The target is a bacterial inosine-uridine nucleoside N-ribohydrolase, possibly just one domain of it.

Target sequence: MFILKRQDVEISSIQHPKRDQKVPILSYQGQTFRLIQVFSAGQEEDARSFWRDLTDNQGKACVLLEEPERYSVWGKVRLDQLGIELPAQEGGAVSAVFTQACLLMLQAMYIDIEDLMGTKQATSFERDLANVLQQWRFPQTESPTAIKQLLTVNPLNSLHTPTWQESLLNVLLQELHRLGKAYFGKSAFVDRILDALQDLPQGERSRFLEWLNHSPTGKLWS

Starting minibinder: QKELFKFAIAFLEKMIEKLKDDPDYEEFISKYNRLVYYYENGEFGKFILLFEELSEEVREGLKDPSEFDKEYKKILKQFFRLFRRRRKIRRERR

Predicted starting complex, target first:
């Protein structure tokens, strides 16, 4: 299986055959792949090692997608077995808590950009976020209204808060760190954004931070 | 809050004094003077961004950052409260 560039592939979404959700797929030379894991631009060796382990030690047909801002690993699936092989993009109660944590961080970044840099920069961030969510096919992000609600509605008190799978949360957290660097420059923003998690009950905050610390994105947010 | 910013300025002045022999000392002083200028002119956003940038650079230059880390932690805790209050105000405006 190959190491590929963005121009070599097509990324789209398909309707999950057994669930009311859409999932991202990668198409290459008539073959279909599902997202397994995402890595930041600074994690090239981690991404290559993860891909080699899947291919060499586990015998899985996988693609490593190299992009200027990130790496991603995709595993081959058969279209006639998508209901069996595709993971749900929506998660359970644990993913709901983790999604709430990520949305608190997202909203803090959005508000801080406006507060520190003005409305023009906040609007630019909203557009950048929309591009990320569209590219990776995050559930419940298909309209500008949905994006605005993610940025403005309290995730702890809303029945409309999405629940995203851990693989998508890793994407979001990596992209938030990348965008944070782009907007805040050399300014240290990580601890300030993590402080937004004070709105979570302590047990839920600790559980999220433990998960984050053991994830590929943990190094970026420590 | 002006008192928090004055305290942050005094903190960096103290820490930069420890770096008089550092090859980047003049750069630290230049950024410190710009930080004071932003404070005096009410440039809230520029002050915060420069303070965080300069603090990281100064810490990297210290042979023993233990005093820095202790005092910086106190300042950050107060900044975190400031940011939480400002975020609450902005959410209420919608």
């Amino acid at each position: 299986m190959f190491i590929l560039k963005r121009q070599d592939v097509e990324i789209s979404s398909i309707q999950h055959p057994k669930r009311d959700q859409k999932v991202p797929i990668l198409s290459y030379q008539g073959q279909t792949f599902r997202l397994i894991q995402v890595f930041s631009a600074g994690q090239e060796e981690d991404a290559r090692s993860f891909w080699r382990d899947l291919t060499d030690n586990q015998g899985k047909a996988c693609v490593l997608l190299e992009e200027p801002e990130r790496y991603s690993v995709w595993g081959k699936v058969r279209l006639d077995q998508l209901g069996i092989e595709l993971p749900a993009q929506e998660g359970g109660a644990v993913s709901a808590v983790f999604t709430q944590a990520c949305l608190l961080m997202l909203q803090a970044m959005y508000i801080d950009i406006e507060d520190l840099m003005g409305t023009k920069q906040a609007t630019s961030f909203e557009r950048d976020l929309a591009n990320v969510l569209q590219q990776w096919r995050f559930p419940q992000t298909e309209s500008p209204t949905a994006i605005k609600q993610l940025l403005t509605v309290n995730p702890l008190n809303s029945l409309h808060t999405p629940t995203w799978q851990e693989s998508l949360l890793n994407v979001l957290l990596q992209e938030l760190h990348r965008l944070g660097k782009a907007y805040f420059g050399k300014s240290a923003f990580v601890d300030r954004i993590l402080d937004a998690l004070q709105d979570l009950p302590q047990g839920e905050r600790s559980r999220f931070l433990e998960w984050l610390n053991h994830s590929p994105t943990g190094k970026l947010w420590s | 809050q002006k008192e928090l910013f004055k305290f942050a300025i005094a903190f960096l002045e103290k820490m930069i004094e420890k770096l008089k022999d550092d090859p980047d000392y003049e750069e630290f002083i230049s950024k410190y003077n710009r930080l004071v200028y932003y404070y005096e002119n009410g440039e809230f956003g520029k002050f915060i961004l420069l303070f965080e940038e300069l603090s990281e650079e100064v810490r990297e230059g210290l042979k023993d950052p233990s005093e820095f880390d202790k005092e910086y932690k106190k300042i950050l805790k107060q900044f975190f409260r400031l940011f939480r209050r400002r975020r609450k105000i902005r959410r209420e405006r919608r």

The site is mostly helical, combining hydrophobic I111 and L116, acidic D112, E114, D115, D191 and D195, basic R192, and a loop from K186 to A188. The binder meets it with helices 3 and 4. Below, positions up to 94 are the binder's, and residues above 100 are the target's.

All structures and binding outcomes here are computed, not measured. Each trial edits the template, the best design so far, which changes only when a variant beats it.

## Trial 1

Consider F to N at position 80, F to M at position 83 and K to H at position 88: does binding drop?

Prediction: No, it climbs, making this the template. N80 hydrogen-bonds to D191, where phenylalanine only packed, so a polar group may suit this charged patch. M83 keeps the contacts with D112, L116 and R192, while position 88 still has no steady partner.

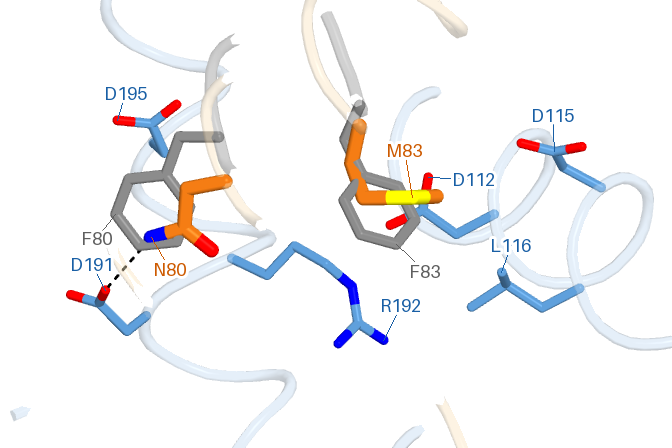
F to N at position 80 and F to M at position 83 near D191 and L116, with old side chains gray, new ones orange and target residues blue. These views use one predicted model apiece and draw its polar contacts as dashes; the text goes by what most predictions agree on, which may be fewer bonds.

## Trial 2

Would R to L at position 86, R to K at position 90 and R to M at position 91 hurt binding?

Prediction: Yes, badly. K90 keeps salt bridges to E114 and D115, but those from position 86 to D115 and position 91 to D199 disappear. Shedding positive charge beside D115 plausibly contributes.

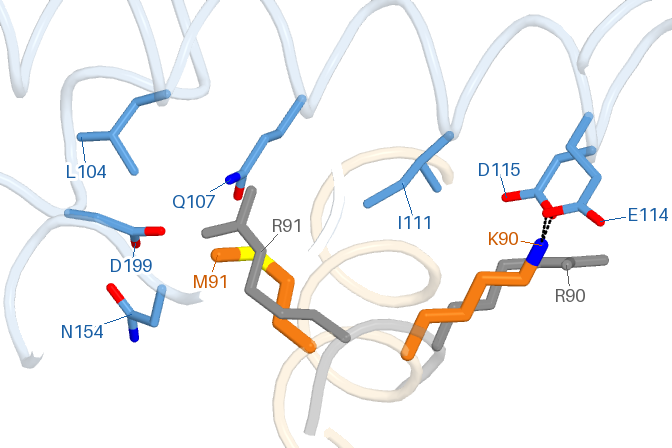
R to K at position 90 and R to M at position 91, near I111 and E114.

## Trial 3

Would L to I at position 49, E to H at position 53 and R to E at position 87 tighten or loosen the grip?

Prediction: Loosen it greatly, leaving no reliable bound structure. The template's L49 rests against L116, M117 and F184, E53 grazes K186, and R87 pairs with D112. Glutamate at position 87 would probably repel that aspartate.

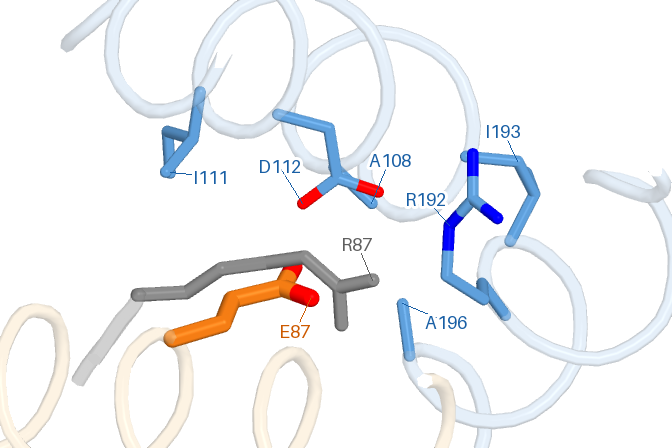
R to E at position 87, near D112 and R192.

## Trial 4

Consider L to I at position 49, R to E at position 86 and R to K at position 91: does binding drop?

Prediction: Yes, sharply, and the binder's placement becomes uncertain. R86 and R91 had paired with D115 and D199. Reversing the charge facing D115 is a likely cost, though no edit is isolated.

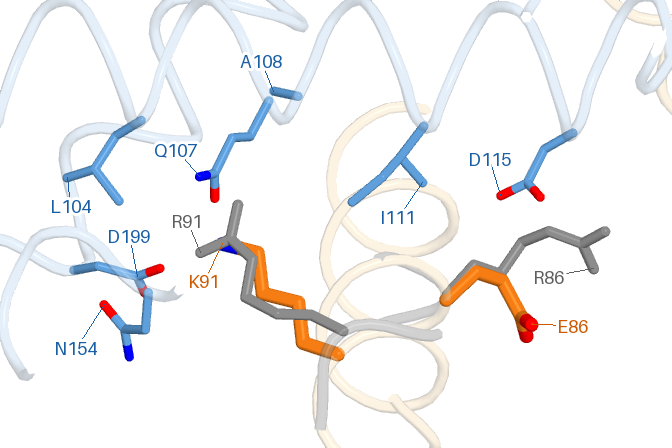
R to E at position 86 and R to K at position 91, near D115 and D199.

## Trial 5

Would E to T at position 52, Y to W at position 72 and R to V at position 90 hurt binding?

Prediction: Yes, it should. T52 loses the salt bridge to R192, and V90 keeps I111 but gives up E114 and D115. W72 finds no steady partner, so lost charge pairing may be responsible.

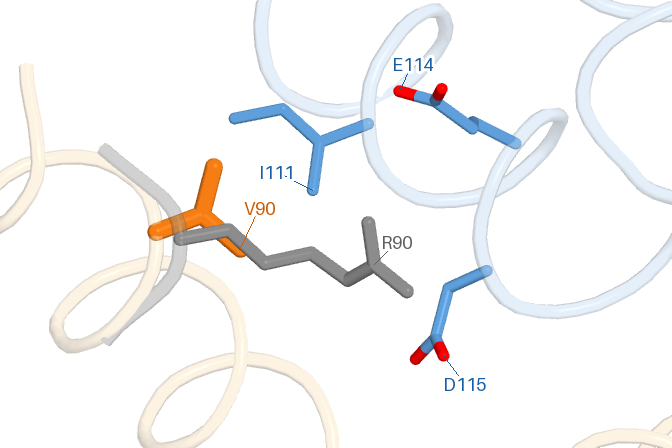
R to V at position 90, near I111, E114 and D115.

## Trial 6

Would I to Y at position 48, R to Q at position 86 and R to N at position 91 tighten or loosen the grip?

Prediction: Loosen it considerably. Y48 keeps L116 and adds a hydrogen bond to R192. That apparently cannot offset the salt bridges lost to D115 and D199, and between E52 and R192.

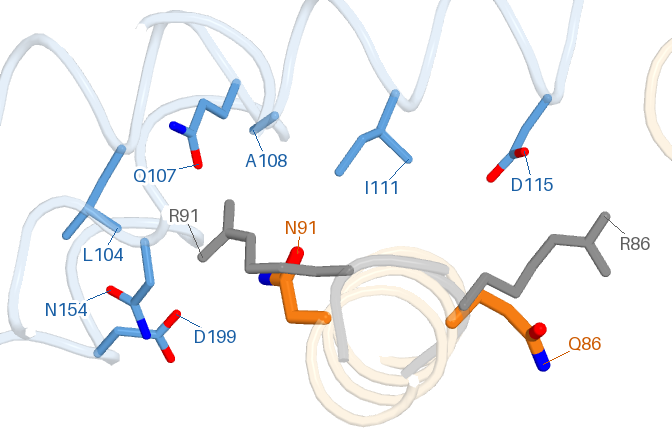
R to Q at position 86 and R to N at position 91, near D115 and D199.

## Trial 7

Consider L to I at position 49, R to N at position 86 and R to L at position 91: does binding drop?

Prediction: Yes, steeply. I49 retains L116 but loses M117 and F184, N86 only brushes D115, and L91 trades the D199 salt bridge for packing against I111. Losing R86 is a recurring suspect.

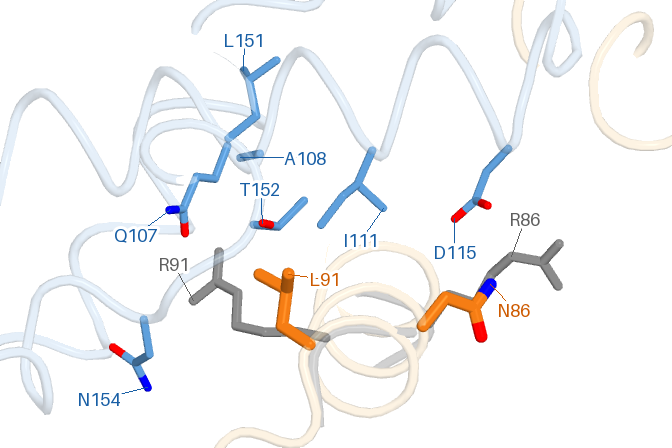
R to N at position 86 and R to L at position 91, near D115 and I111.

## Trial 8

Would E to R at position 52, E to Y at position 56 and R to K at position 87 hurt binding?

Prediction: Yes, severely, and no dependable complex emerges. R52 may repel R192, formerly E52's partner. Tyrosine removes the carboxylate that bonded to the S187 and A188 backbone, and lysine may not bridge D112 and the R192 backbone as arginine does.

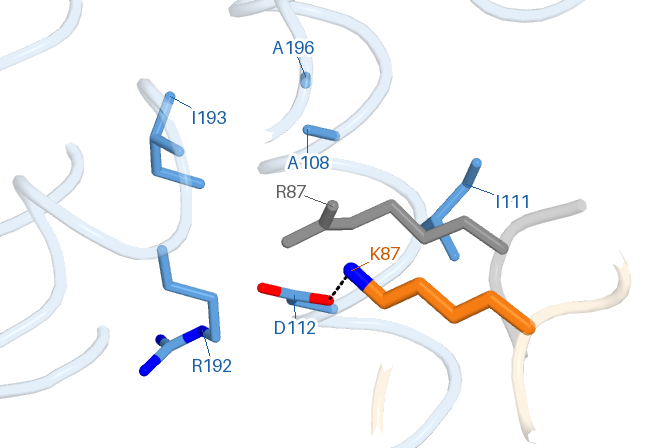
R to K at position 87, near D112 and R192.

## Trial 9

Would E to Y at position 53, E to D at position 56 and R to E at position 91 tighten or loosen the grip?

Prediction: Loosen it greatly, with no trustworthy placement. The shorter D56 may miss the loop backbone that E56 reached, and E91 puts an acid where arginine paired with D199.

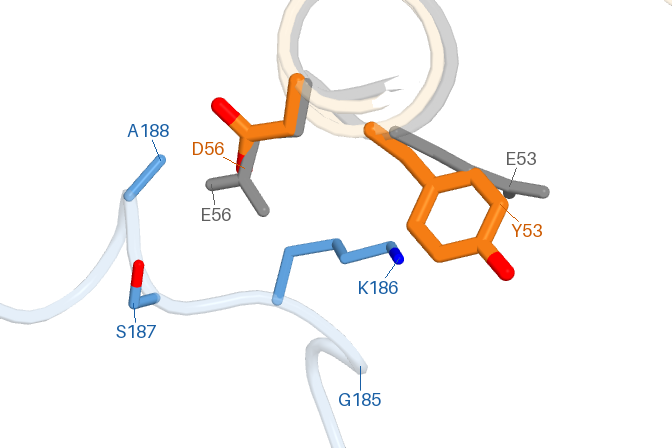
E to Y at position 53 and E to D at position 56 near K186, overlaid on the template's pose.

## Trial 10

Consider I to V at position 48, E to D at position 57 and R to K at position 90: does binding drop?

Prediction: No, it climbs, and all three edits enter the template. D57 forms a salt bridge with K186, which E57 hardly reached, possibly explaining the gain. V48 keeps L116. K90 still lies against I111 and D115 but loses arginine's salt bridges, suggesting those are dispensable.

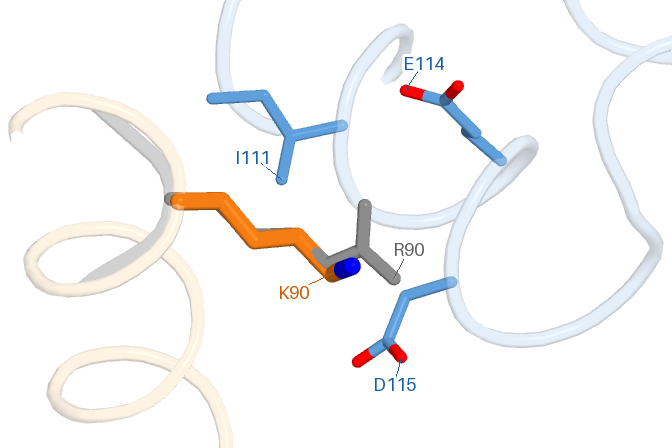
R to K at position 90, near I111, E114 and D115.

## Trial 11

Would L to V at position 49, R to V at position 86 and R to E at position 87 hurt binding?

Prediction: Yes, heavily, leaving the bound arrangement unresolved. The edits shrink a side chain touching L116 and remove the arginines paired with D115 and D112, probably spoiling the charge match.

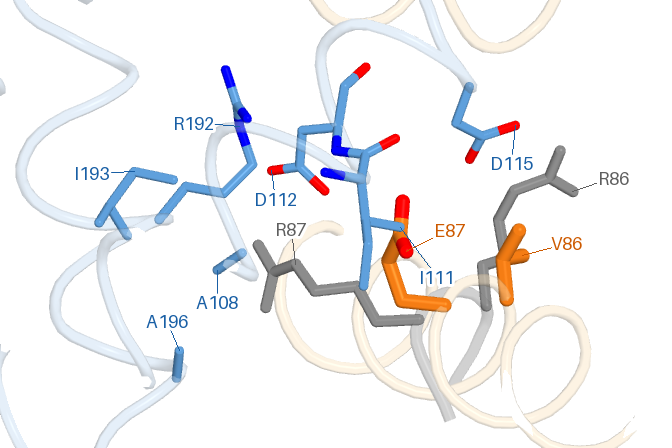
R to V at position 86 and R to E at position 87 near D115 and D112, overlaid on the template's pose.

## Trial 12

Would V to Y at position 48, R to M at position 87 and R to H at position 94 tighten or loosen the grip?

Prediction: Loosen it sharply, with no convincing fit. Tyrosine adds bulk beside L116, methionine cannot replace R87's salt bridge to D112, and mostly neutral histidine is unlikely to replace R94's to E114.

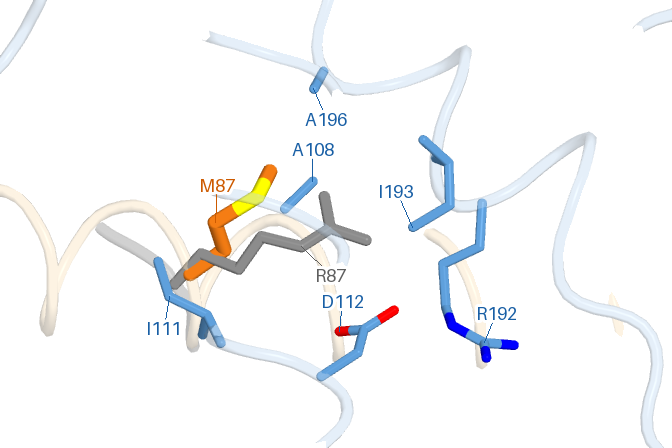
R to M at position 87, near I111 and D112.

## Trial 13

Consider L to A at position 49 and E to D at positions 52 and 56: does binding drop?

Prediction: Yes, a great deal. A49 leaves L116, D52 loses the R192 salt bridge, and D56 loses the hydrogen bonds to the loop backbone. Charge is unchanged, so reach appears to matter.

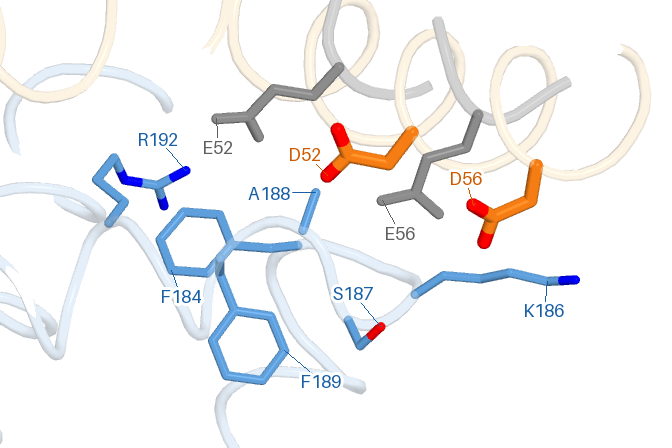
E to D at positions 52 and 56, near K186, A188 and R192.

## Trial 14

Would R to I at position 81 and R to K at positions 84 and 86 hurt binding?

Prediction: Yes, badly. Position 81 had little contact to lose. K84 hydrogen-bonds to Q198 but drops the D195 salt bridge, and K86 merely skims D115. Arginine's longer reach and forked tip may matter beyond its charge.

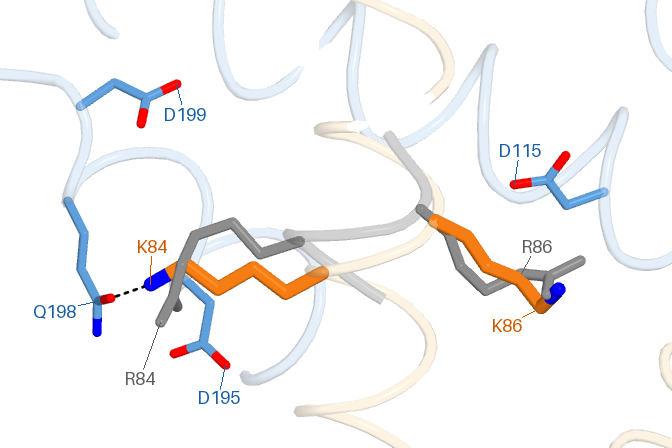
R to K at positions 84 and 86, near D195, Q198 and D115.

## Trial 15

Would D to E at position 57, N to F at position 80 and R to Q at position 94 tighten or loosen the grip?

Prediction: Loosen it greatly. The two reversions remove the K186 salt bridge and the D191 hydrogen bond, while Q94 rests on T152 instead of pairing with E114. Any of these losses could contribute.

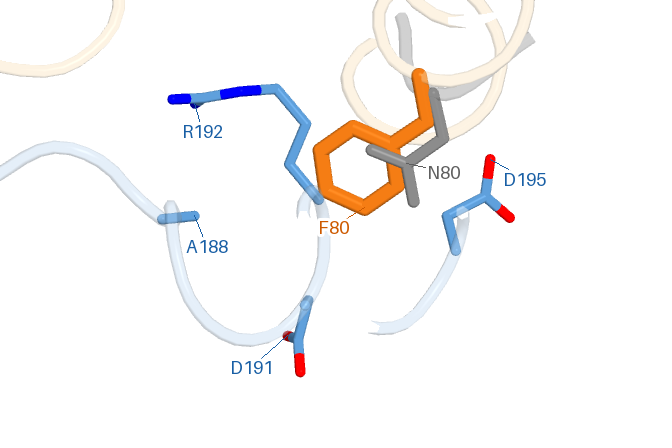
N to F at position 80, near D191 and R192.

## Trial 16

Consider G to S at position 45, K to I at position 46 and Y to F at position 72: does binding drop?

Prediction: Yes, it drops. S45 gains packing against L116 and a hydrogen bond to the D115 backbone, while positions 46 and 72 lose only glancing contacts. These changes do not explain the decline.

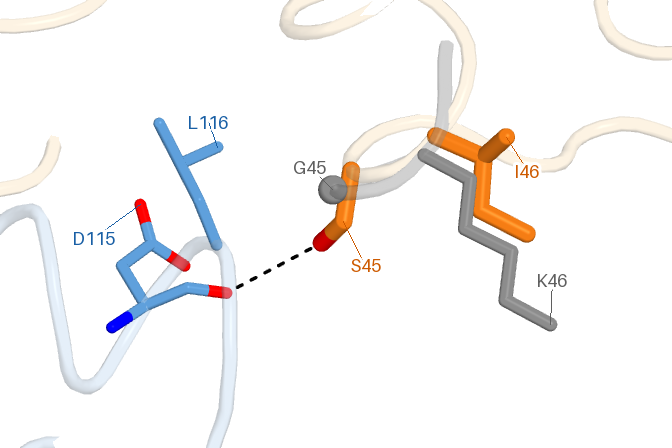
G to S at position 45 and K to I at position 46, near D115 and L116.

## Trial 17

Would L to Y at position 49, E to D at position 56 and R to V at position 84 hurt binding?

Prediction: Yes, severely. Y49 and nearby F44 lose L116, perhaps because tyrosine fits poorly. D56 loses the loop hydrogen bonds, V84 touches D195 without a salt bridge, and E52 no longer pairs with R192.

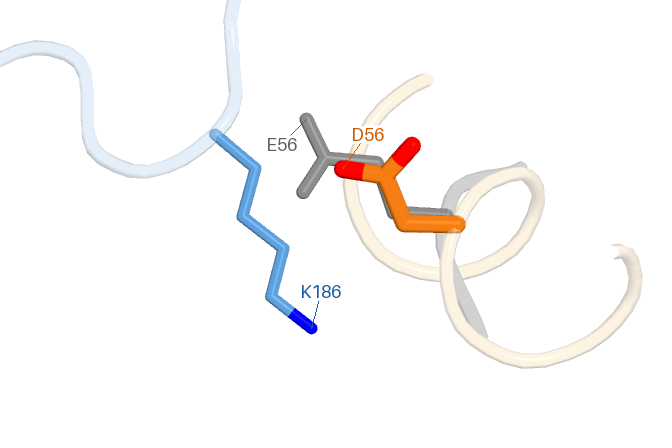
E to D at position 56 near K186, with the template overlaid on the new pose.

## Trial 18

Would L to Q at position 76, L to M at position 82 and R to L at position 91 tighten or loosen the grip?

Prediction: Tighten it, so these edits are kept. Q76 hydrogen-bonds to D191, which leucine only grazed, and position 82 still lacks steady contact. L91 gives up D199 but packs against I111 and T152, suggesting that trial 7 suffered from its other edits. The gain comes despite D57 losing its K186 salt bridge and E56 losing loop contacts.

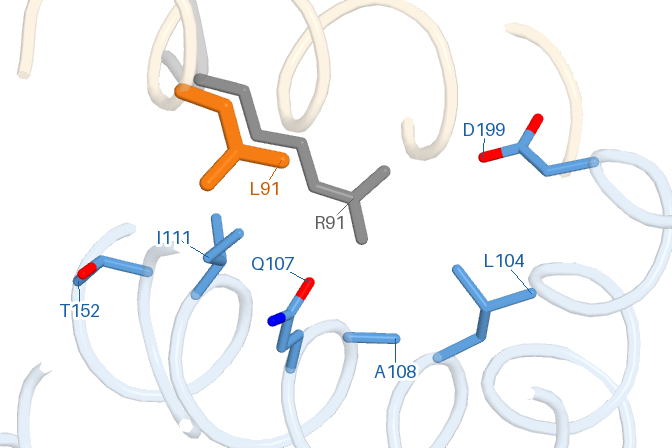
R to L at position 91, near I111, T152 and D199.

## The resulting design

The best design combines trials 1, 10 and 18 and is predicted to bind far better than the start, with a confidently modelled interface.

Final sequence: QKELFKFAIAFLEKMIEKLKDDPDYEEFISKYNRLVYYYENGEFGKFVLLFEELSEDVREGLKDPSEFDKEYKKIQKQFNRMMRRRRHIKLERR

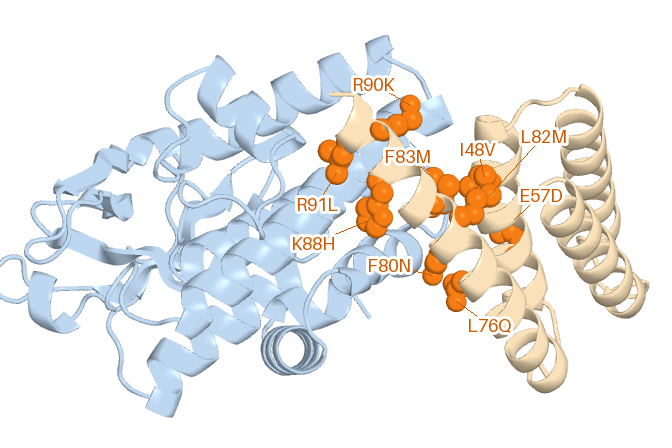
The final complex, with the target pale blue, the binder pale orange and side chains changed from the start as orange spheres.

The predictions favor arginines on helix 4 facing the target's acids: R84 with D195, R86 with D115, R87 with D112, and R94, just past the helix, with E114. Every variant replacing one fares far worse, even with lysine, though always alongside other edits. Beside D191, the favored side chains are hydrogen-bonding amides, Q76 and N80. Beside I111, K90 and L91 can serve through packing alone.

Around L116, the predictions favor hydrophobic F44, V48, L49 and M83, with leucine preferred at position 49. They also favor full-length glutamates at position 52, which pairs with R192, and position 56, although its loop contacts fade in the final design. They disfavor shortening those glutamates, putting tyrosine at position 48 or 49, and placing acids opposite the target's acidic patch.